A protein surface rich in aromatic side chains and exposed backbone poses a double problem: a binder must cover nonpolar rings while satisfying the polar groups that it takes away from water. The site considered here, on a GAF domain-containing protein from Phyllobacteriaceae, is such a surface, and the binder is a nanobody. All structures and binding effects are computational predictions, with no experimental measurement behind them.

The target sequence is: MTMKLSGHDVDLDEPATVYEDRFTPGLFFSHLSQAIRYVACIPIGKQSGSVSIVSQSGLQFGVAEINVLHDHLLRSRAAKANPTAF

The starting nanobody is: QVKLEESGGGSVQAGGSLRLSCAASGHIPRYYDMGWFRQVPGKEREGVARIATNTGIAWYADSVRDRFTISQDNAKNTVYLQMNSLKLEDTAIYYCTLLRLATPDDRRSYRVWGQGTQVTVSS

A model of the two together, with the target as the first chain:
Amino acid sequence: MTMKLSGHDVDLDEPATVYEDRFTPGLFFSHLSQAIRYVACIPIGKQSGSVSIVSQSGLQFGVAEINVLHDHLLRSRAAKANPTAF
Amino acid sequence: QVKLEESGGGSVQAGGSLRLSCAASGHIPRYYDMGWFRQVPGKEREGVARIATNTGIAWYADSVRDRFTISQDNAKNTVYLQMNSLKLEDTAIYYCTLLRLATPDDRRSYRVWGQGTQVTVSS
């Protein structure tokens, strides 16, 4: 599933990695959609302000972009079968 | 086990340049990043630069942004740190690191450290 964000085609099915800080080990996901859902589920009081997702195609998403992508995933779930949780 | 070998350290005058190299060998994990940390004696190690080996995307400490460049040669499992416009405060032991990424199926993450290479910047 793809969408445009800031002029880029975003492939929600490609691999992606969550980084909670620039220099800590990251968490790899097979699908960008899983990484987005993971970050969206972090309690607000525990989320680092520097959290980011890097897709395998080289796109980077900060908190604002993650929220937009998550809202898109929620709309897409209403139109399709619910995705299996991580 | 993963083995990291650094090279390229040494002494240089302020304003000069150095290039560090780090080759990874052995049982390299399927998902990993590489990077550089540095340590001034008596202080904790601090991150300098990191590269996501699957994408080439790099991160830098604010203190080295625009002066240092991390790059890679994936065919050789090697990363480089080009250090330009060196300052006295860049004097430190520089450690190469490999960062194994966790996955949902295996939440272990870990770091492997090189032996370190001294960089000394003099006025």

Residues are numbered sequentially along each chain, not by an antibody scheme. In the starting model, the nanobody's CDR3 follows the target from Phe23 to Phe29, CDR1 meets the target's Tyr19 and Phe28, and CDR2 and nearby framework residues cover the target around Tyr19, Arg22, Phe23 and Val54. Each mutant is made from, and compared with, the best design so far, termed the incumbent.

The first mutant, Asp33→Met, seemingly has a far lower predicted affinity than the incumbent. Asp33, in CDR1, lies against the target's Tyr19 and forms a hydrogen bond with it, whereas the mutant cannot be placed reliably on the target. Methionine is a poor hydrogen-bond acceptor, so loss of that bond is a plausible cause.

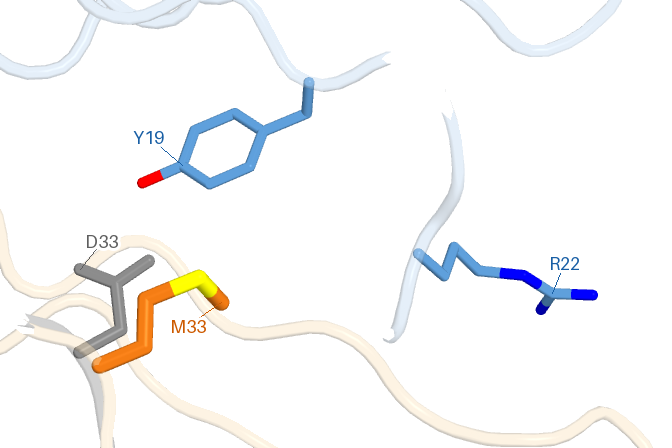
Asp33→Met, laid onto the earlier design's pose near target Tyr19 and Arg22, with the old side chain in gray, the new one in orange and target residues in blue. Each close-up shows one of several predicted models, with close polar atoms joined by dashes; the text counts only contacts that most of the models share.

The computed affinity of Asp33→Glu + Thr103→Phe + Ser109→Met probably sinks far below the incumbent's. The original residues touch the target's Tyr19, Phe28 and Pro25, respectively, and each replacement is larger. No dependable binding geometry emerges. Crowding is possible, but this mutant alone cannot show which substitution is responsible.

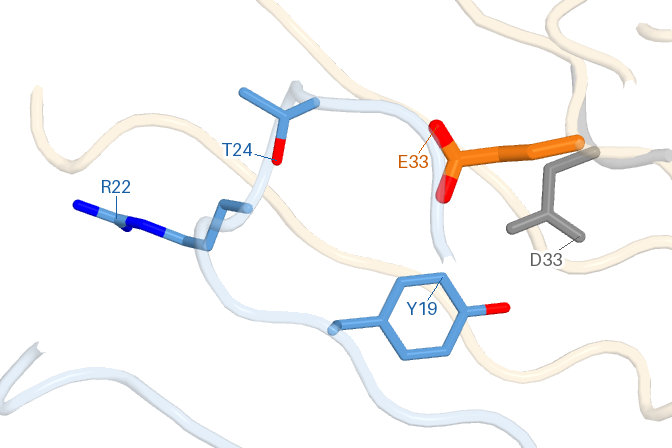
Asp33→Glu, laid onto the earlier design's pose, with target Tyr19, Arg22 and Thr24.

Mutant Tyr31→Ser + Asp33→Ser + Leu99→Ile is predicted to be strongly affinity-lowering. In the incumbent these positions meet the target's Phe28, Tyr19 and Pro25, in that order; in the mutant their placement is uncertain. The serines remove a ring and a carboxylate, while isoleucine moves a branch nearer the backbone, and these effects cannot be separated.

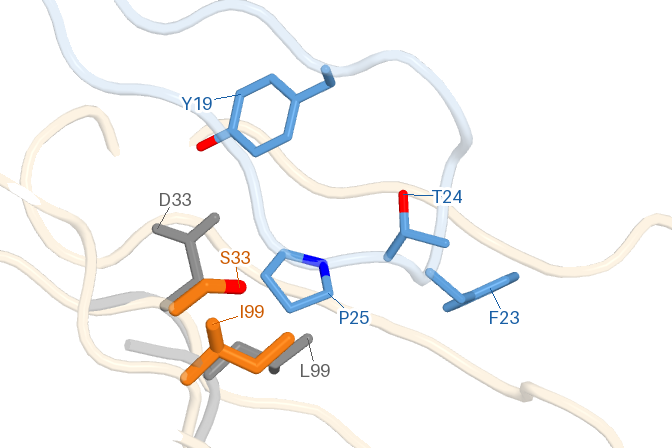
Leu99→Ile and Asp33→Ser, laid onto the earlier design's pose, with target Tyr19, Phe23, Thr24 and Pro25.

Relative to the incumbent, Tyr31→Thr is expected to bind far worse. The tyrosine rests on the target's Phe28, and its replacement alone leaves the complex poorly defined. Threonine is short and branched near the backbone, so it presumably cannot reach far enough to cover the phenyl ring.

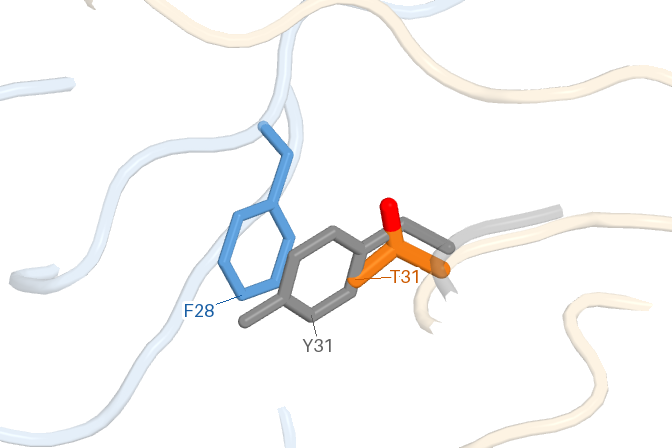
Tyr31→Thr beside target Phe28.

Taken alone, Asp33→Glu appears to give a far lower modelled affinity than the incumbent's. Glutamate keeps the carboxylate that aspartate offers to the target's Tyr19, yet no trustworthy pose results. Since one extra methylene is enough to do this, the position of the acidic group seems to matter, and charge alone does not suffice.

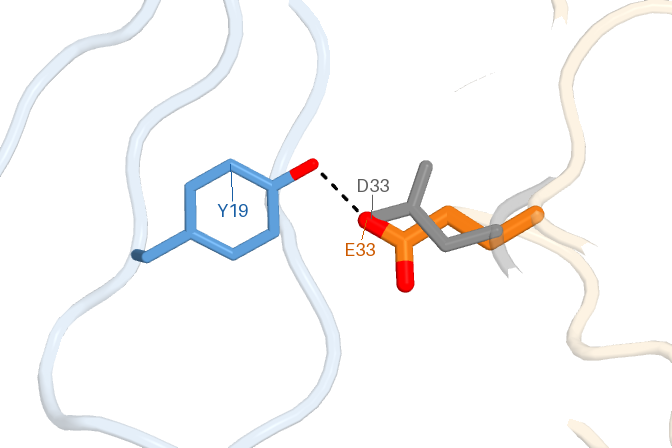
Asp33→Glu beside target Tyr19.

With Tyr31→Ser + Ile57→Leu + Tyr110→Val, predicted affinity probably falls below that of the incumbent. Besides shortening the side chain over the target's Phe28, this mutant reshapes Ile57, which sits on the target's Val54, Gly58 and Gln60, and trims Tyr110, which only grazes Pro25. Its binding mode is unresolved, and no single substitution can be blamed.

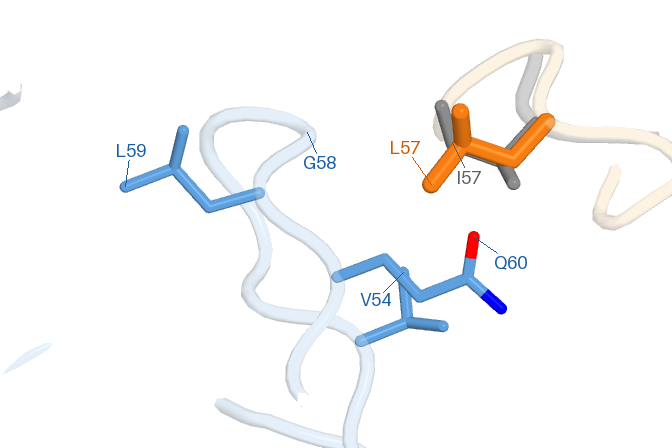
Ile57→Leu with target Val54, Gly58, Leu59 and Gln60.

The calculation classes Tyr31→Thr + Asp33→Glu + Leu101→His as sharply affinity-lowering. Leu101, in CDR3, covers the target's Gly26 and Phe28, and histidine is a more polar replacement. No reliable complex is obtained, but each CDR1 substitution is already very damaging alone, so little can be inferred about the histidine.

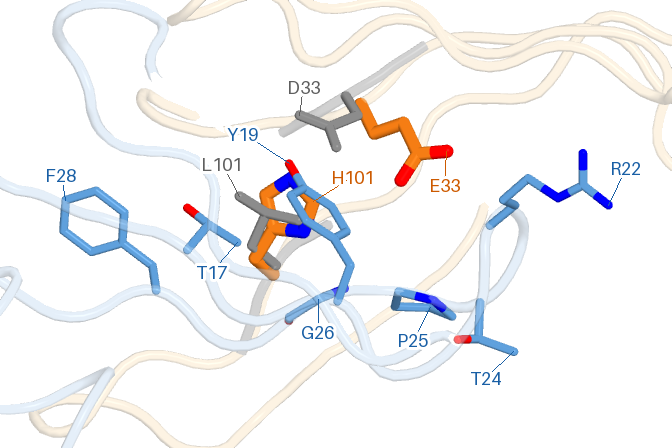
Leu101→His and Asp33→Glu, laid onto the earlier design's pose, with target Thr17, Tyr19, Arg22, Thr24, Pro25, Gly26 and Phe28.

Compared with the incumbent, Arg107→Ile is predicted to bind worse. This CDR3 arginine leans on the target's Leu27, whereas isoleucine keeps no consistent contact. A hydrophobic residue might seem the natural partner for leucine, but arginine has an aliphatic stem of its own and, apparently, the length needed to get there.

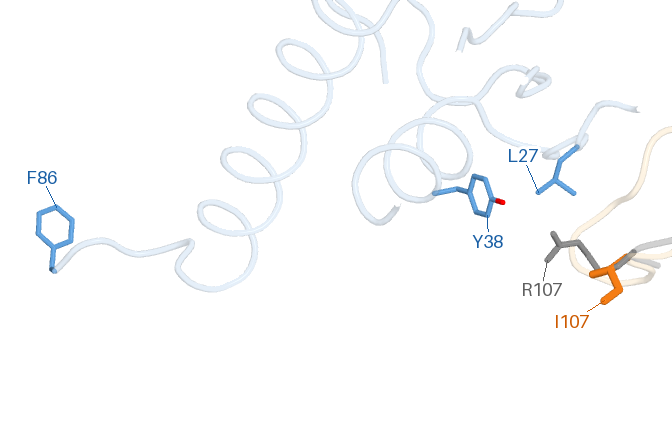
Arg107→Ile with target Leu27, Tyr38 and Phe86.

Seemingly, the computed affinity of Pro104→Tyr is lower than the incumbent's. Pro104 lies against the target's Phe29, and with tyrosine in its place the nanobody has no well-determined position. The large ring may fit poorly here, or it may disturb the neighbouring stretch of CDR3.

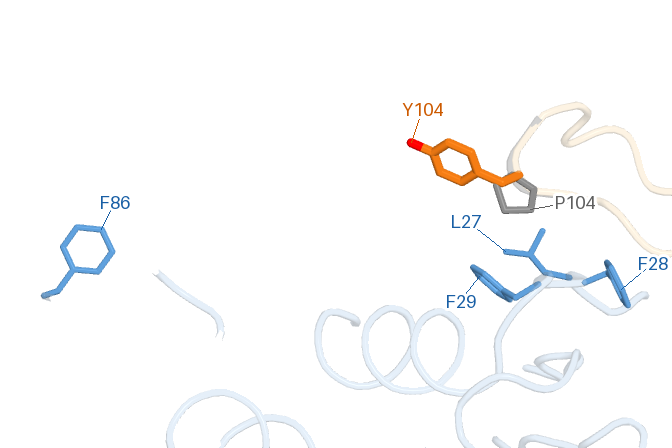
Pro104→Tyr with target Leu27, Phe28, Phe29 and Phe86.

The predicted affinity of Tyr31→Arg probably rises above the incumbent's, and this mutant replaces the starting design. Arginine rests on the target's Phe28 just as tyrosine does, so the contacts alone do not explain the gain. A guanidinium group can make a cation–π interaction with a phenyl ring, and arginine retains the reach that threonine lacks; both may contribute.

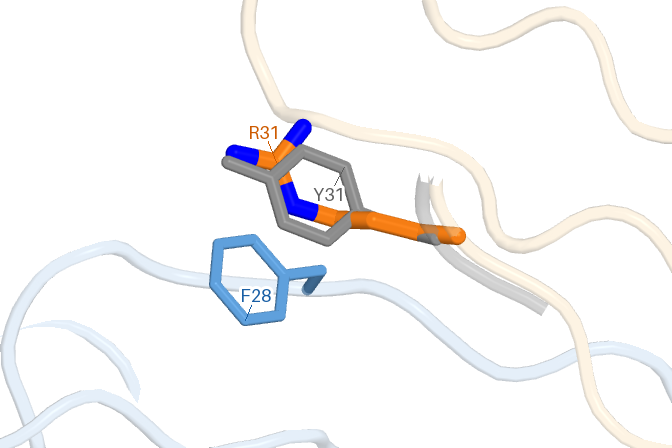
Tyr31→Arg beside target Phe28.

Mutant Thr103→Val is modelled as roughly affinity-preserving and is not carried forward. Both side chains contact the target's Phe28. They are nearly identical in shape, with a methyl replacing a hydroxyl, which suggests that this CDR3 position supplies a small packing surface and that the hydroxyl adds little.

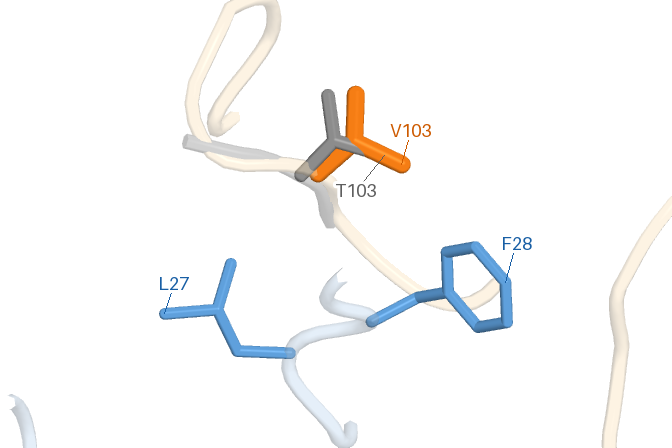
Thr103→Val with target Leu27 and Phe28.

Relative to the incumbent, Arg31→Lys + Asp33→Gln + Ala102→Pro is expected to bind far worse. The nanobody adopts a different pose, in which Lys31 and Pro102 have no lasting target contact and Gln33, parted from the target's Tyr19, merely brushes Pro25. In the incumbent, Ala102 forms backbone hydrogen bonds with the backbone of the target's Gly26 and Phe28. Proline lacks the amide hydrogen needed for such pairing, although either CDR1 substitution could also drive the loss.

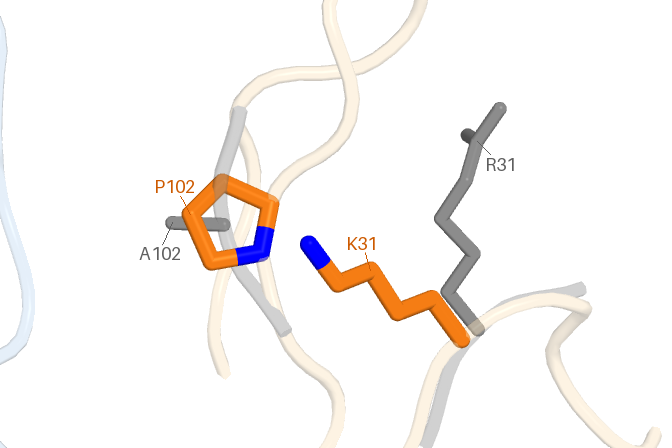
Ala102→Pro and Arg31→Lys, with the old binder laid onto the new pose and no target residue close enough to be drawn.

Arg50→Ile appears to have a higher predicted affinity than the incumbent, and it is retained alongside Arg31. Arg50, in CDR2, touches the target's Tyr19 and Phe23 and forms hydrogen bonds to the backbone of Arg22 and Thr24. Isoleucine keeps only the contact with Phe23. One interpretation is that those bonds do not repay the cost of desolvating a positive charge near the target's own Arg22, so a compact nonpolar side chain serves better despite touching less.

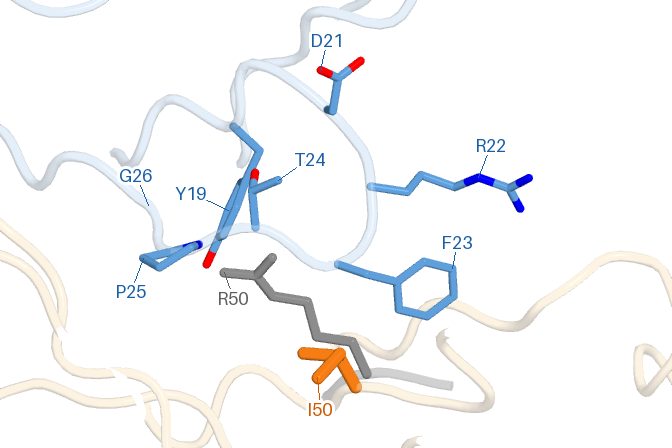
Arg50→Ile with target Tyr19, Asp21, Arg22, Phe23, Thr24, Pro25 and Gly26.

For Ile57→Val + Arg100→Lys + Arg111→Leu, computed affinity probably climbs above the incumbent's, and all three substitutions are carried forward. Val57 keeps the target's Val54 and Gly58 and adds Gln60, while Lys100, like the arginine before it, scarcely reaches Pro25. Leu111 gives up a hydrogen bond to the backbone of the target's Phe23 but stays against Pro25. Elsewhere, the binder's Leu99 gains contact with the target's Thr24, and Leu101 loses contact with Phe28. An uncharged cover for the proline ring may be favorable, but no substitution is tested separately.

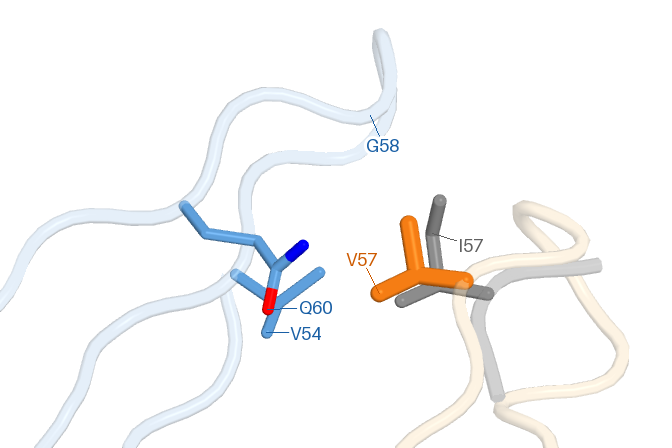
Ile57→Val with target Val54, Gly58 and Gln60.

Mutant Val57→Ala + Leu101→Ile + Ser109→Asp is predicted to be severely affinity-lowering. The pose changes: Ala57 loses the target patch around Val54, Ile101 moves from the target's Gly26 to Arg37 and Cys41, and Asp109 leaves Pro25 for a marginal contact with Gln34. Reduced packing at position 57, altered branching at 101 and a charge beside the proline are all possible causes.

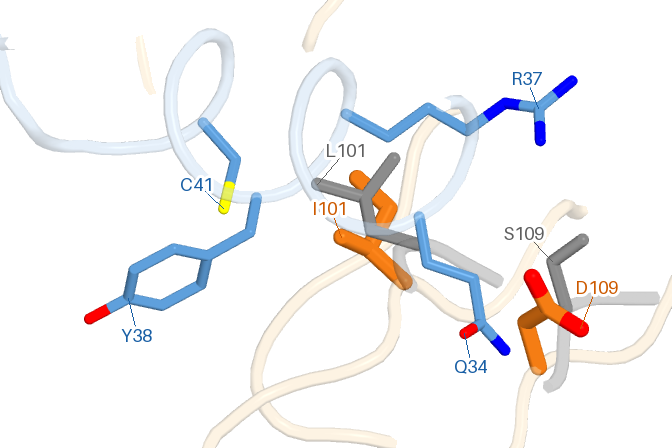
Leu101→Ile and Ser109→Asp, with the old binder laid onto the new pose, near target Gln34, Arg37, Tyr38 and Cys41.

Against the incumbent, Pro104→Asn is expected to bind about equally well, and proline is kept. Asparagine loses the packing against the target's Phe29 and only skims Phe28, while the binder's Ala102 gains contact with Leu27, perhaps in compensation. Proline thus seems dispensable, and the loss with tyrosine more likely reflects bulk, although that substitution was made in an earlier background.

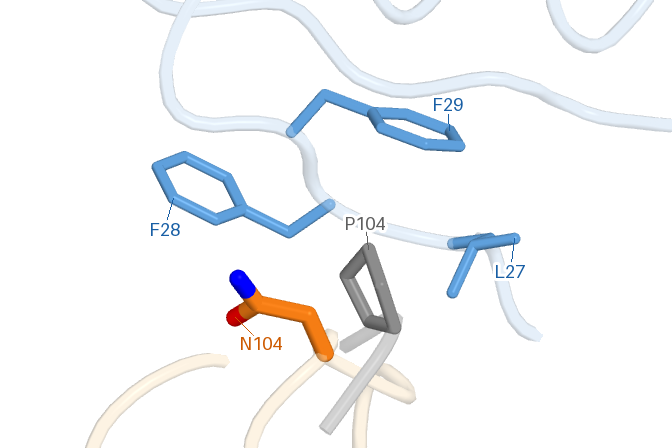
Pro104→Asn with target Leu27, Phe28 and Phe29.

The best design overall carries Tyr31→Arg + Arg50→Ile + Ile57→Val + Arg100→Lys + Arg111→Leu. It is predicted to bind far better than the starting nanobody, and its interface is modelled with confidence.

Its sequence is: QVKLEESGGGSVQAGGSLRLSCAASGHIPRRYDMGWFRQVPGKEREGVAIIATNTGVAWYADSVRDRFTISQDNAKNTVYLQMNSLKLEDTAIYYCTLLKLATPDDRRSYLVWGQGTQVTVSS

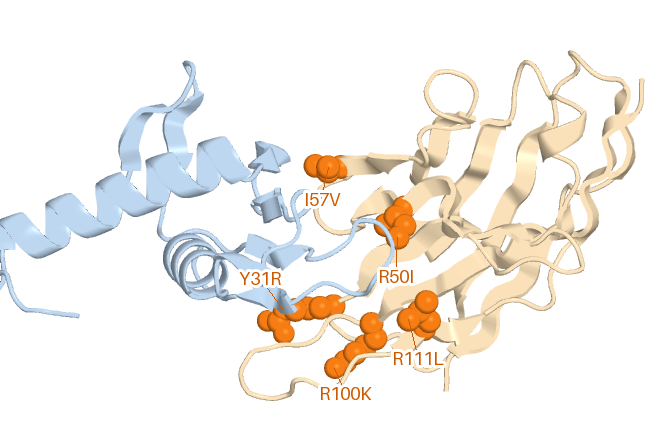
The whole final complex, with the target in pale blue, the binder in pale orange and side chains that differ from the start as orange spheres.

For this target, the predictions favor a few precisely placed polar interactions surrounded by nonpolar packing. The clearest preferences lie in CDR1: aspartate at position 33 to bond with the target's Tyr19, and a long side chain at 31, with arginine the best of those tried, to cover Phe28. In CDR3, the favored design pairs the Ala102 backbone with the target's Gly26 and Phe28, and keeps Arg107, which reaches Leu27 and, in the final model, forms a hydrogen bond with Tyr38. The binder's Trp59, Tyr60 and Asp62 hold the target's Arg22 through hydrogen bonds and a salt bridge, though no mutant tests them.

Around these anchors, the predictions favor isoleucine over arginine at position 50, against the target's Phe23, and, as part of a joint change, valine at 57 and leucine at 111. Position 103 tolerates valine, and 104 tolerates asparagine. They argue against replacing Asp33, even with glutamate, placing a short side chain at 31 or 107, or putting a bulky ring at 104. Proline at 102, alanine at 57 and aspartate at 109 also warrant caution, although each appears only in a combination that displaces the binder.